The binder covers a mostly helical surface of the quinol monooxygenase YgiN from Actinomycetes, where alanines and leucines lie among charged side chains.

Target: MSVFVRARFEPLAGRRDDFVALARALTARAADEPGTLTYRWFGPDRGGYLVIEQYADSAAALAHNARCADLLAEVPRTATMVTAELYGPLGHDLLTWASAHPQVTTYPDLALVPSGSAAADPGPDDGAGQQ

Starting nanobody: EVKLVESGGGLVQPGGSLRLSCAASGFTFSDYTMAWYRQTPGKQRDLVADIFRIGMAMYGDSVKGRFTISRDNTKNTVYLQMNSLKPEDTAVYYCTAIRSDAATLILEEESWGQGTQVTVSS

Folding the sequences together gives this model.
Amino acid sequence: MSVFVRARFEPLAGRRDDFVALARALTARAADEPGTLTYRWFGPDRGGYLVIEQYADSAAALAHNARCADLLAEVPRTATMVTAELYGPLGHDLLTWASAHPQVTTYPDLALVPSGSAAADPGPDDGAGQQ
Amino acid sequence: EVKLVESGGGLVQPGGSLRLSCAASGFTFSDYTMAWYRQTPGKQRDLVADIFRIGMAMYGDSVKGRFTISRDNTKNTVYLQMNSLKPEDTAVYYCTAIRSDAATLILEEESWGQGTQVTVSS
């Protein structure tokens, strides 16, 4: 199931164009990644930029980070990651990463499966569908 | 041990040229962003230029079009070609090696050379 990321970056003084160049390079790399389903930048807004990312699963998110490590390592010289939000079924490695970063918040999927039973189909007692 | 040794500084007339070199050892050079900073007495150090691991170079506004940063990963050396020098370029020039962790998106370490003096006098 998909993992989603929303993050806000604020460029350092004098480094806005450098940050945008890195954002473009990251976008070009993401276009060649089969597990990266969405990778889009938005802004500027009040001097900052937002990225929205969607990965096929937690492993795909980790693969993106590994494949783009050389570009991602340069981002801190150009911008501060002010906030980040991770959504969905995060694997152990992503949860460990998130817990090490105070600006990162995680949102697991809302649990909608029936309490106390293996739902066959259809009509679980709490109304949960397939996720 | 990280070591950065600058060379190529000196006295030059306005409009002249100098080429600074920074020889690096004690780390995997190709894994680092390299940069040149300069400092005049009583002022903060200013970024002159940097060159990323991937070869992307970036310049301070006051030196764009006059200075060129380059790196040679086979010689573990970064260069700063300085053309059309002005008295305002007079400073101590420092080479830096910068490491950050892609996983944390945080700058982890900066290492600095001892500096080389550049003097541009009319």

Nothing here is measured in a lab: structures and outcomes alike are computed predictions. Each mutant is made from the incumbent, the best design so far. Numbering is sequential along each chain, and residues are the binder's unless marked as the target's.

## Mutant 1

Problem: Keep, cut or indifferent: A to Y at position 35 and A to D at 102?

Solution: Cut; predicted binding worsens greatly. In CDR1, A35 grazes target R77, while A102 in CDR3 nestles against target A69, L72 and A73. No reliable pose emerges, but that nonpolar patch may reject a charge.

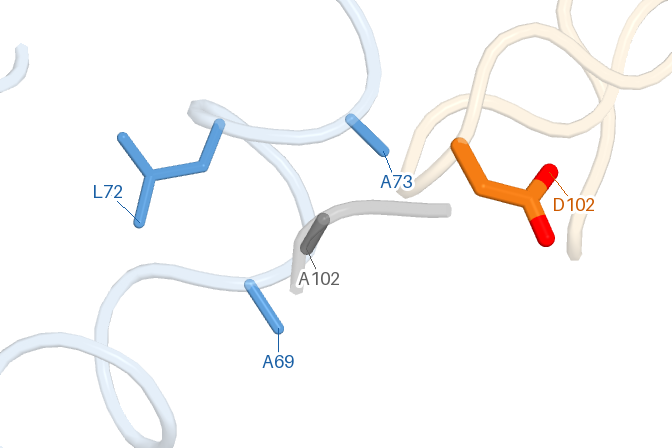
A to D at position 102, overlaid on the incumbent's pose (old side chain gray, new orange), with target A69, L72 and A73 in blue. In every panel, a dashed line is a polar contact in that particular model; the discussion ignores those that don't recur across predictions.

## Mutant 2

Problem: Do M to W at position 56, I to E at 98 and T to G at 104 make a better binder?

Solution: No, a worse one is predicted, with no dependable pose. The original residues touch target A21/L22, R77 and H101, respectively. Tryptophan may crowd the helix, and glycine may loosen CDR3.

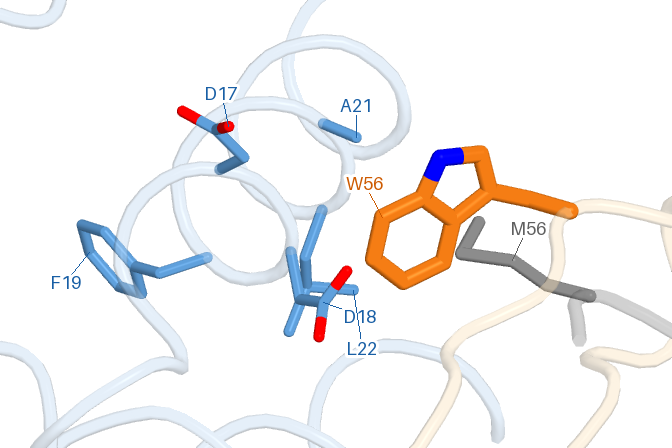
M to W at position 56, beside target A21 and L22.

## Mutant 3

Problem: Where does a mutant with F to Y at position 52, I to V at 98 and I to L at 106 stand?

Solution: Behind the incumbent in predicted binding. F52 in CDR2 lies against target L22, E74 and T78, where an added hydroxyl may not fit. The isoleucines meet target R77 and, faintly, P76. The new contacts are uncertain.

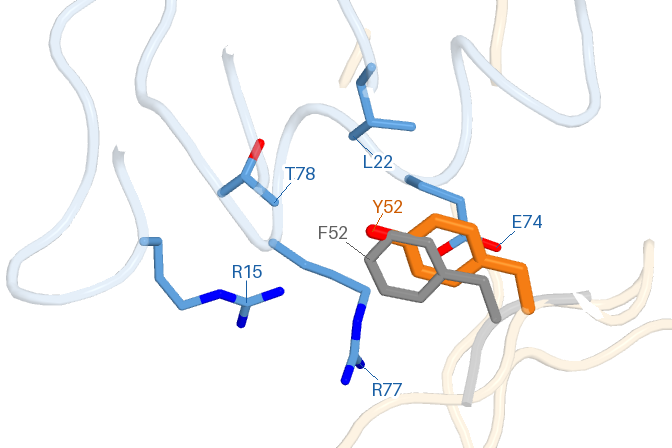
F to Y at position 52, beside target L22, E74 and T78.

## Mutant 4

Problem: What is your call on R to E at position 53, A to F at 102 and A to S at 103?

Solution: Cut; modelled binding is far worse, and the pose unresolved. R53 contacts target D70 and E74, which could repel glutamate. Phenylalanine may also overfill the space at 102.

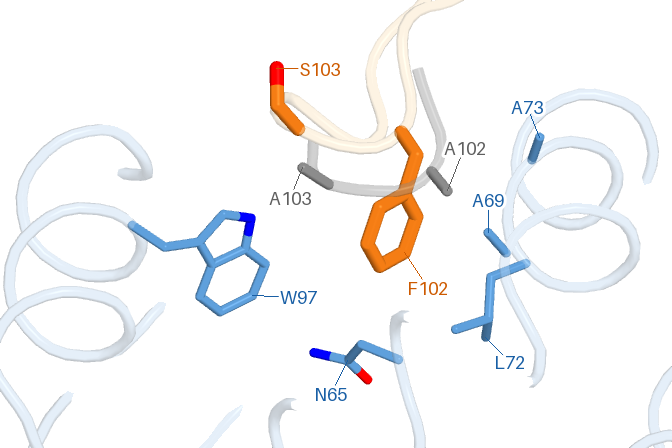
A to F at position 102 and A to S at 103, near target L72 and W97.

## Mutant 5

Problem: Do D to Y at position 50, F to H at 52 and I to M at 54 improve binding?

Solution: No, it is predicted to be much worse. D50 forms salt bridges with target R15 and R77. The mutant cannot be placed reliably, but neutral tyrosine cannot replace that charge pairing.

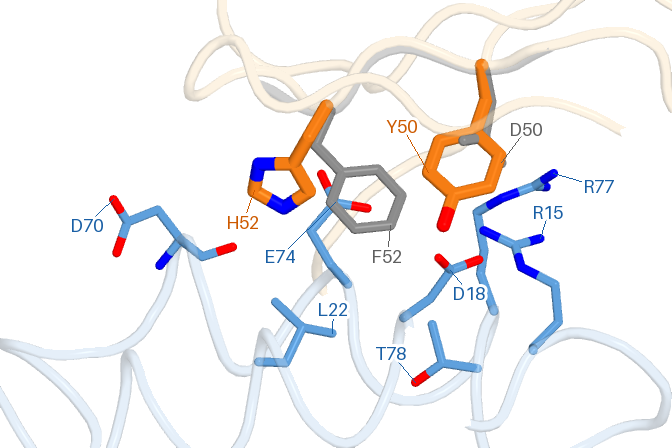
D to Y at position 50 and F to H at 52, overlaid near target R15, E74 and R77.

## Mutant 6

Problem: Where do D to N at position 50 and I to N at 54 leave the design?

Solution: Far behind in predicted binding, with no trustworthy pose. One asparagine removes the charge facing the target's arginines; the other puts a polar amide where I54 meets target D70 and L71. Either could be costly.

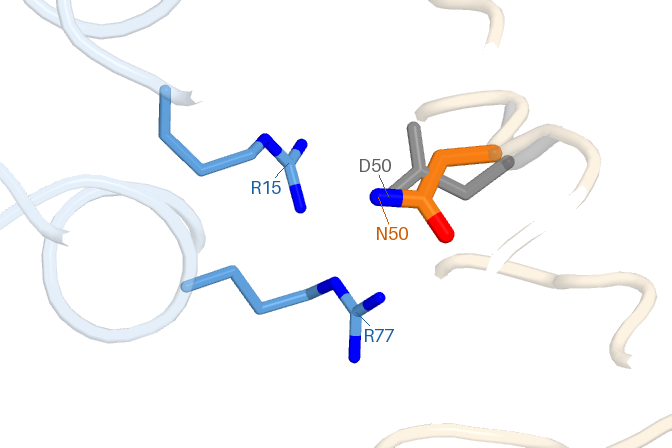
D to N at position 50, overlaid near target R15 and R77.

## Mutant 7

Problem: Keep or cut F to Q at position 52, I to L at 54 and I to V at 106?

Solution: Cut; expected binding falls sharply. The new arrangement is unclear, but flexible, polar glutamine is probably a poor substitute for a ring against target L22.

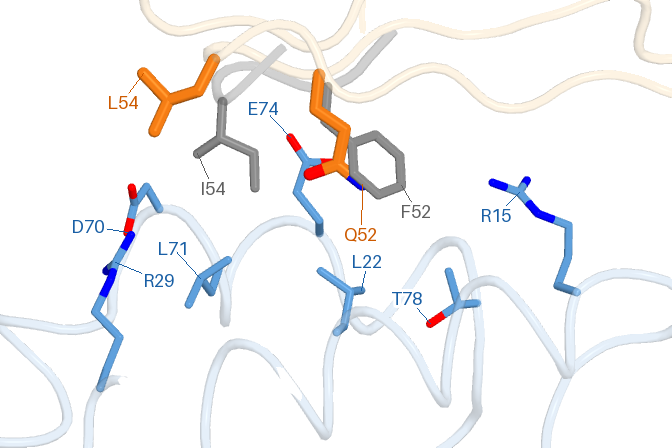
F to Q at position 52 and I to L at 54, overlaid near target L22 and L71.

## Mutant 8

Problem: Do I to Q at position 98, S to L at 100 and A to I at 102 help?

Solution: No, predicted binding is worse. S100 hydrogen-bonds to the backbone of target A73, which a leucine side chain cannot do. Without a firm pose, that explanation stays tentative.

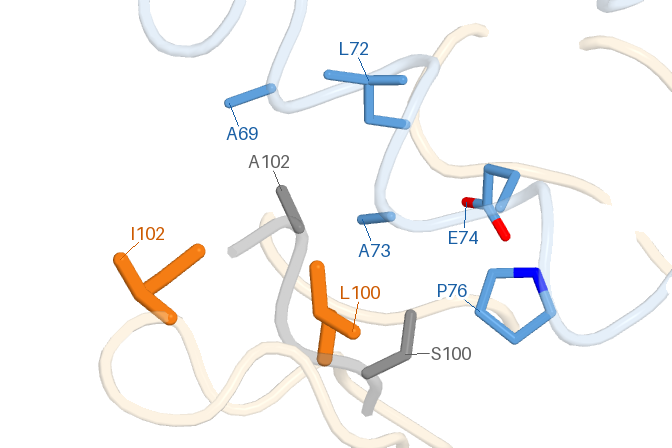
S to L at position 100 and A to I at 102, overlaid near target L72 and A73.

## Mutant 9

Problem: How does a mutant with F to W at position 52, I to L at 54 and A to G at 103 rank?

Solution: Far behind in computed binding, its placement uncertain. Tryptophan may be too large at 52, and glycine may slacken the backbone that hydrogen-bonds to target W97.

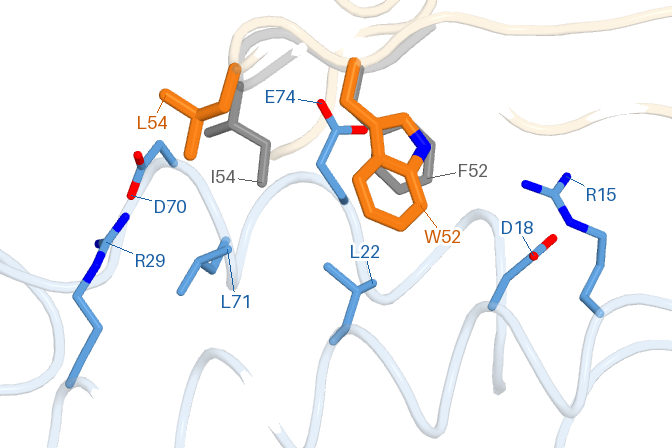
F to W at position 52 and I to L at 54, overlaid near target L22 and L71.

## Mutant 10

Problem: What is your call on T to S at position 33, S to D at 100 and L to W at 105?

Solution: Cut; predicted binding drops steeply, and no clear pose results. T33 hydrogen-bonds to target E74, and L105 rests on target L72 and M81. Tryptophan may crowd that patch, while aspartate lacks serine's hydroxyl to donate to target A73.

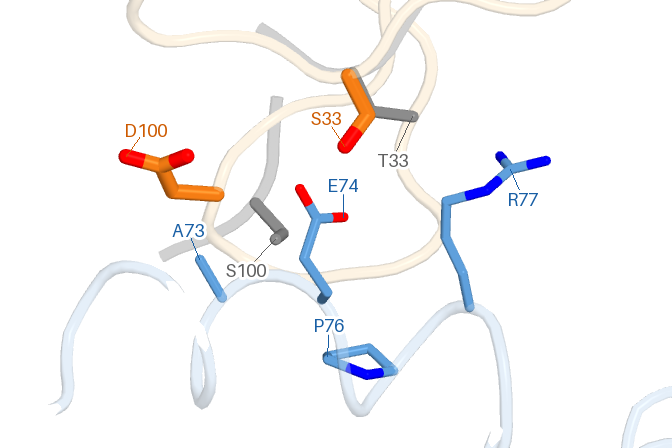
T to S at position 33 and S to D at 100, overlaid near target A73 and E74.

## Mutant 11

Problem: Do I to V at position 54, M to F at 58 and A to Y at 103 make a better binder?

Solution: Yes, a far better one is predicted, and it becomes the incumbent. V54 retains target D70 and L71. F58 keeps target D18 and trades target R15 for A21, while framework L47 picks up that arginine. Y103 keeps the backbone bond to target W97 and now packs against it too. Added aromatic surface plausibly helps, though no edit is isolated.

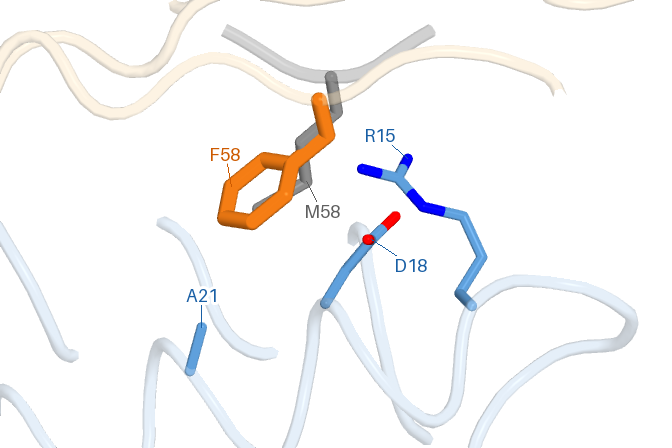
M to F at position 58, beside target R15, D18 and A21.

## Mutant 12

Problem: Where do F to S at position 52, A to V at 102 and Y to A at 103 leave the design?

Solution: Far behind in predicted binding, without a settled pose. Removing both rings probably sacrifices packing around target L22 and W97.

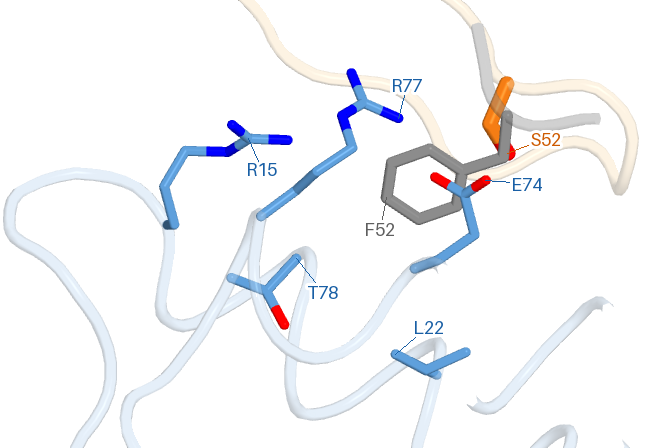
F to S at position 52, beside target L22, E74 and R77.

## Mutant 13

Problem: Keep or cut T to R at position 33, F to H at 52 and Y to V at 103?

Solution: Cut; modelled binding is far worse, and the new contacts unknown. Arginine may disrupt the short hydrogen bond from T33 to target E74, while histidine and valine offer less packing surface.

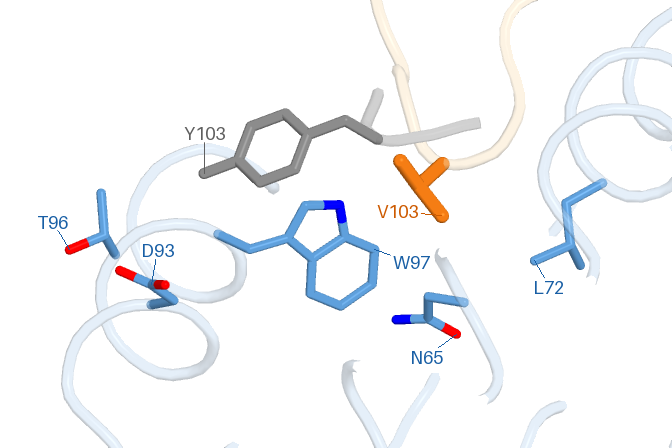
Y to V at position 103, overlaid near target T96 and W97.

## Mutant 14

Problem: Do F to N at position 52 and Y to W at 103 improve binding?

Solution: No, the prediction is much worse, with no credible pose. Losing F52's packing could suffice, so tryptophan's fit against target W97 remains an open question.

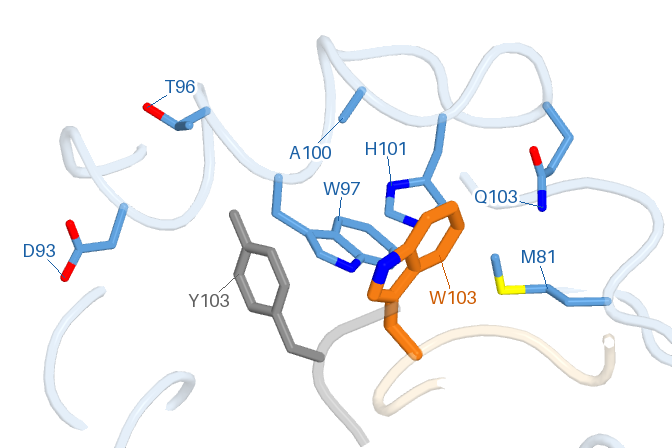
Y to W at position 103, overlaid near target W97 and H101.

## Mutant 15

Problem: Where does a mutant with I to T at position 98, A to S at 102 and Y to F at 103 stand?

Solution: Ahead in predicted binding, so all three edits carry forward. S102 keeps alanine's contacts, probably because it is also small, and F103 holds target W97 without a hydroxyl. T98 only brushes target R77, where isoleucine packed, while L105 gains target P76. These shifts do not clearly explain the gain.

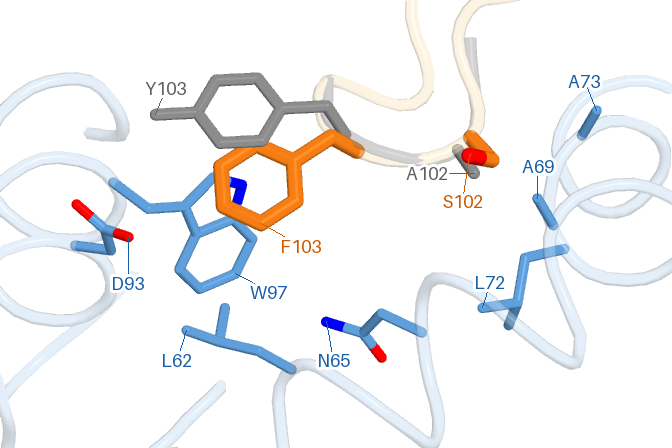
A to S at position 102 and Y to F at 103, near target A69, L72 and W97.

## Mutant 16

Problem: What is your call on R to Y at position 99 and F to Y at 103?

Solution: Keep both; predicted binding improves. Y103 retains target W97 and adds a backbone hydrogen bond to target H101. Elsewhere, R53 gains a salt bridge to target E74, M56 reaches target A25, and T98 hydrogen-bonds to target R77. Neither residue at 99 makes steady contact, so that edit may act through loop shape, if at all.

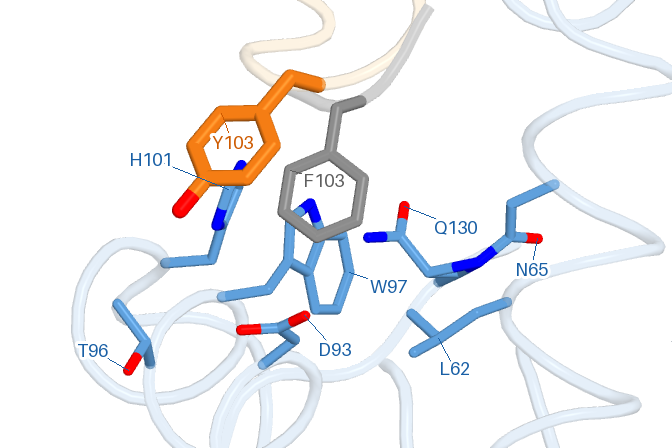
F to Y at position 103, beside target W97 and H101.

## Mutant 17

Problem: Do Y to V at position 103 and E to L at 108 make a better binder?

Solution: No, a worse one is predicted. V103 still touches target W97 but loses both backbone bonds, and neither residue at 108 engages steadily. Despite new packing by T104 and L105, the salt bridges from R53 and E110 and the hydrogen bond from S100 disappear, suggesting a wider shift.

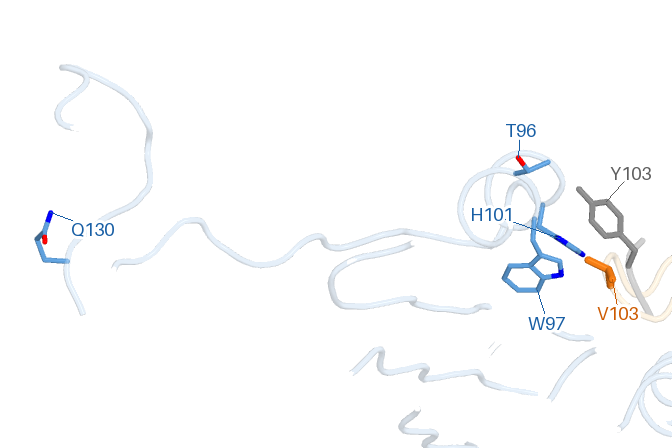
Y to V at position 103, beside target W97 and H101.

## What this target wants

The best design is mutant 16, predicted to bind far better than the start: EVKLVESGGGLVQPGGSLRLSCAASGFTFSDYTMAWYRQTPGKQRDLVADIFRVGMAFYGDSVKGRFTISRDNTKNTVYLQMNSLKPEDTAVYYCTATYSDSYTLILEEESWGQGTQVTVSS

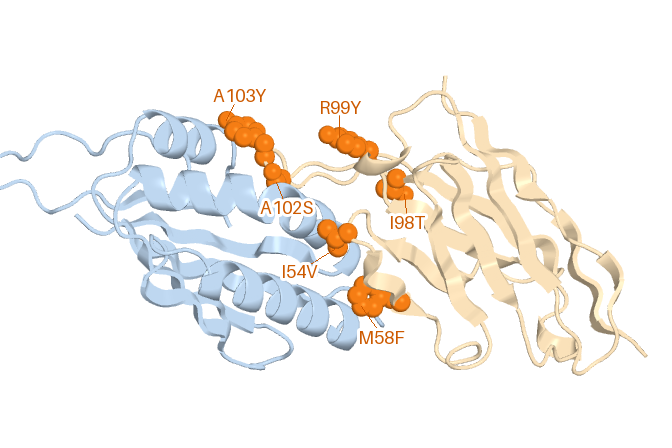
The final complex, target pale blue and binder pale orange, with side chains that differ from the start as orange spheres.

The predictions favor a polar network around the target's charges: D50 pairs with target R15 and R77; Y37, T98 and E110 also engage target R77; and T33 and R53 hold target E74. S100 supplies a hydroxyl for the backbone of target A73.

For packing, they favor phenylalanine at 52, compact valine at 54, methionine at 56, phenylalanine at 58 and leucine at 105. Position 102 suits alanine or serine, and 103 suits tyrosine or phenylalanine against target W97.

They disfavor replacing F52, neutralizing D50, removing the hydroxyl at 100, adding bulk or charge at 102, and dropping the ring at 103. Every mutant combines edits, so each single-position preference remains an inference.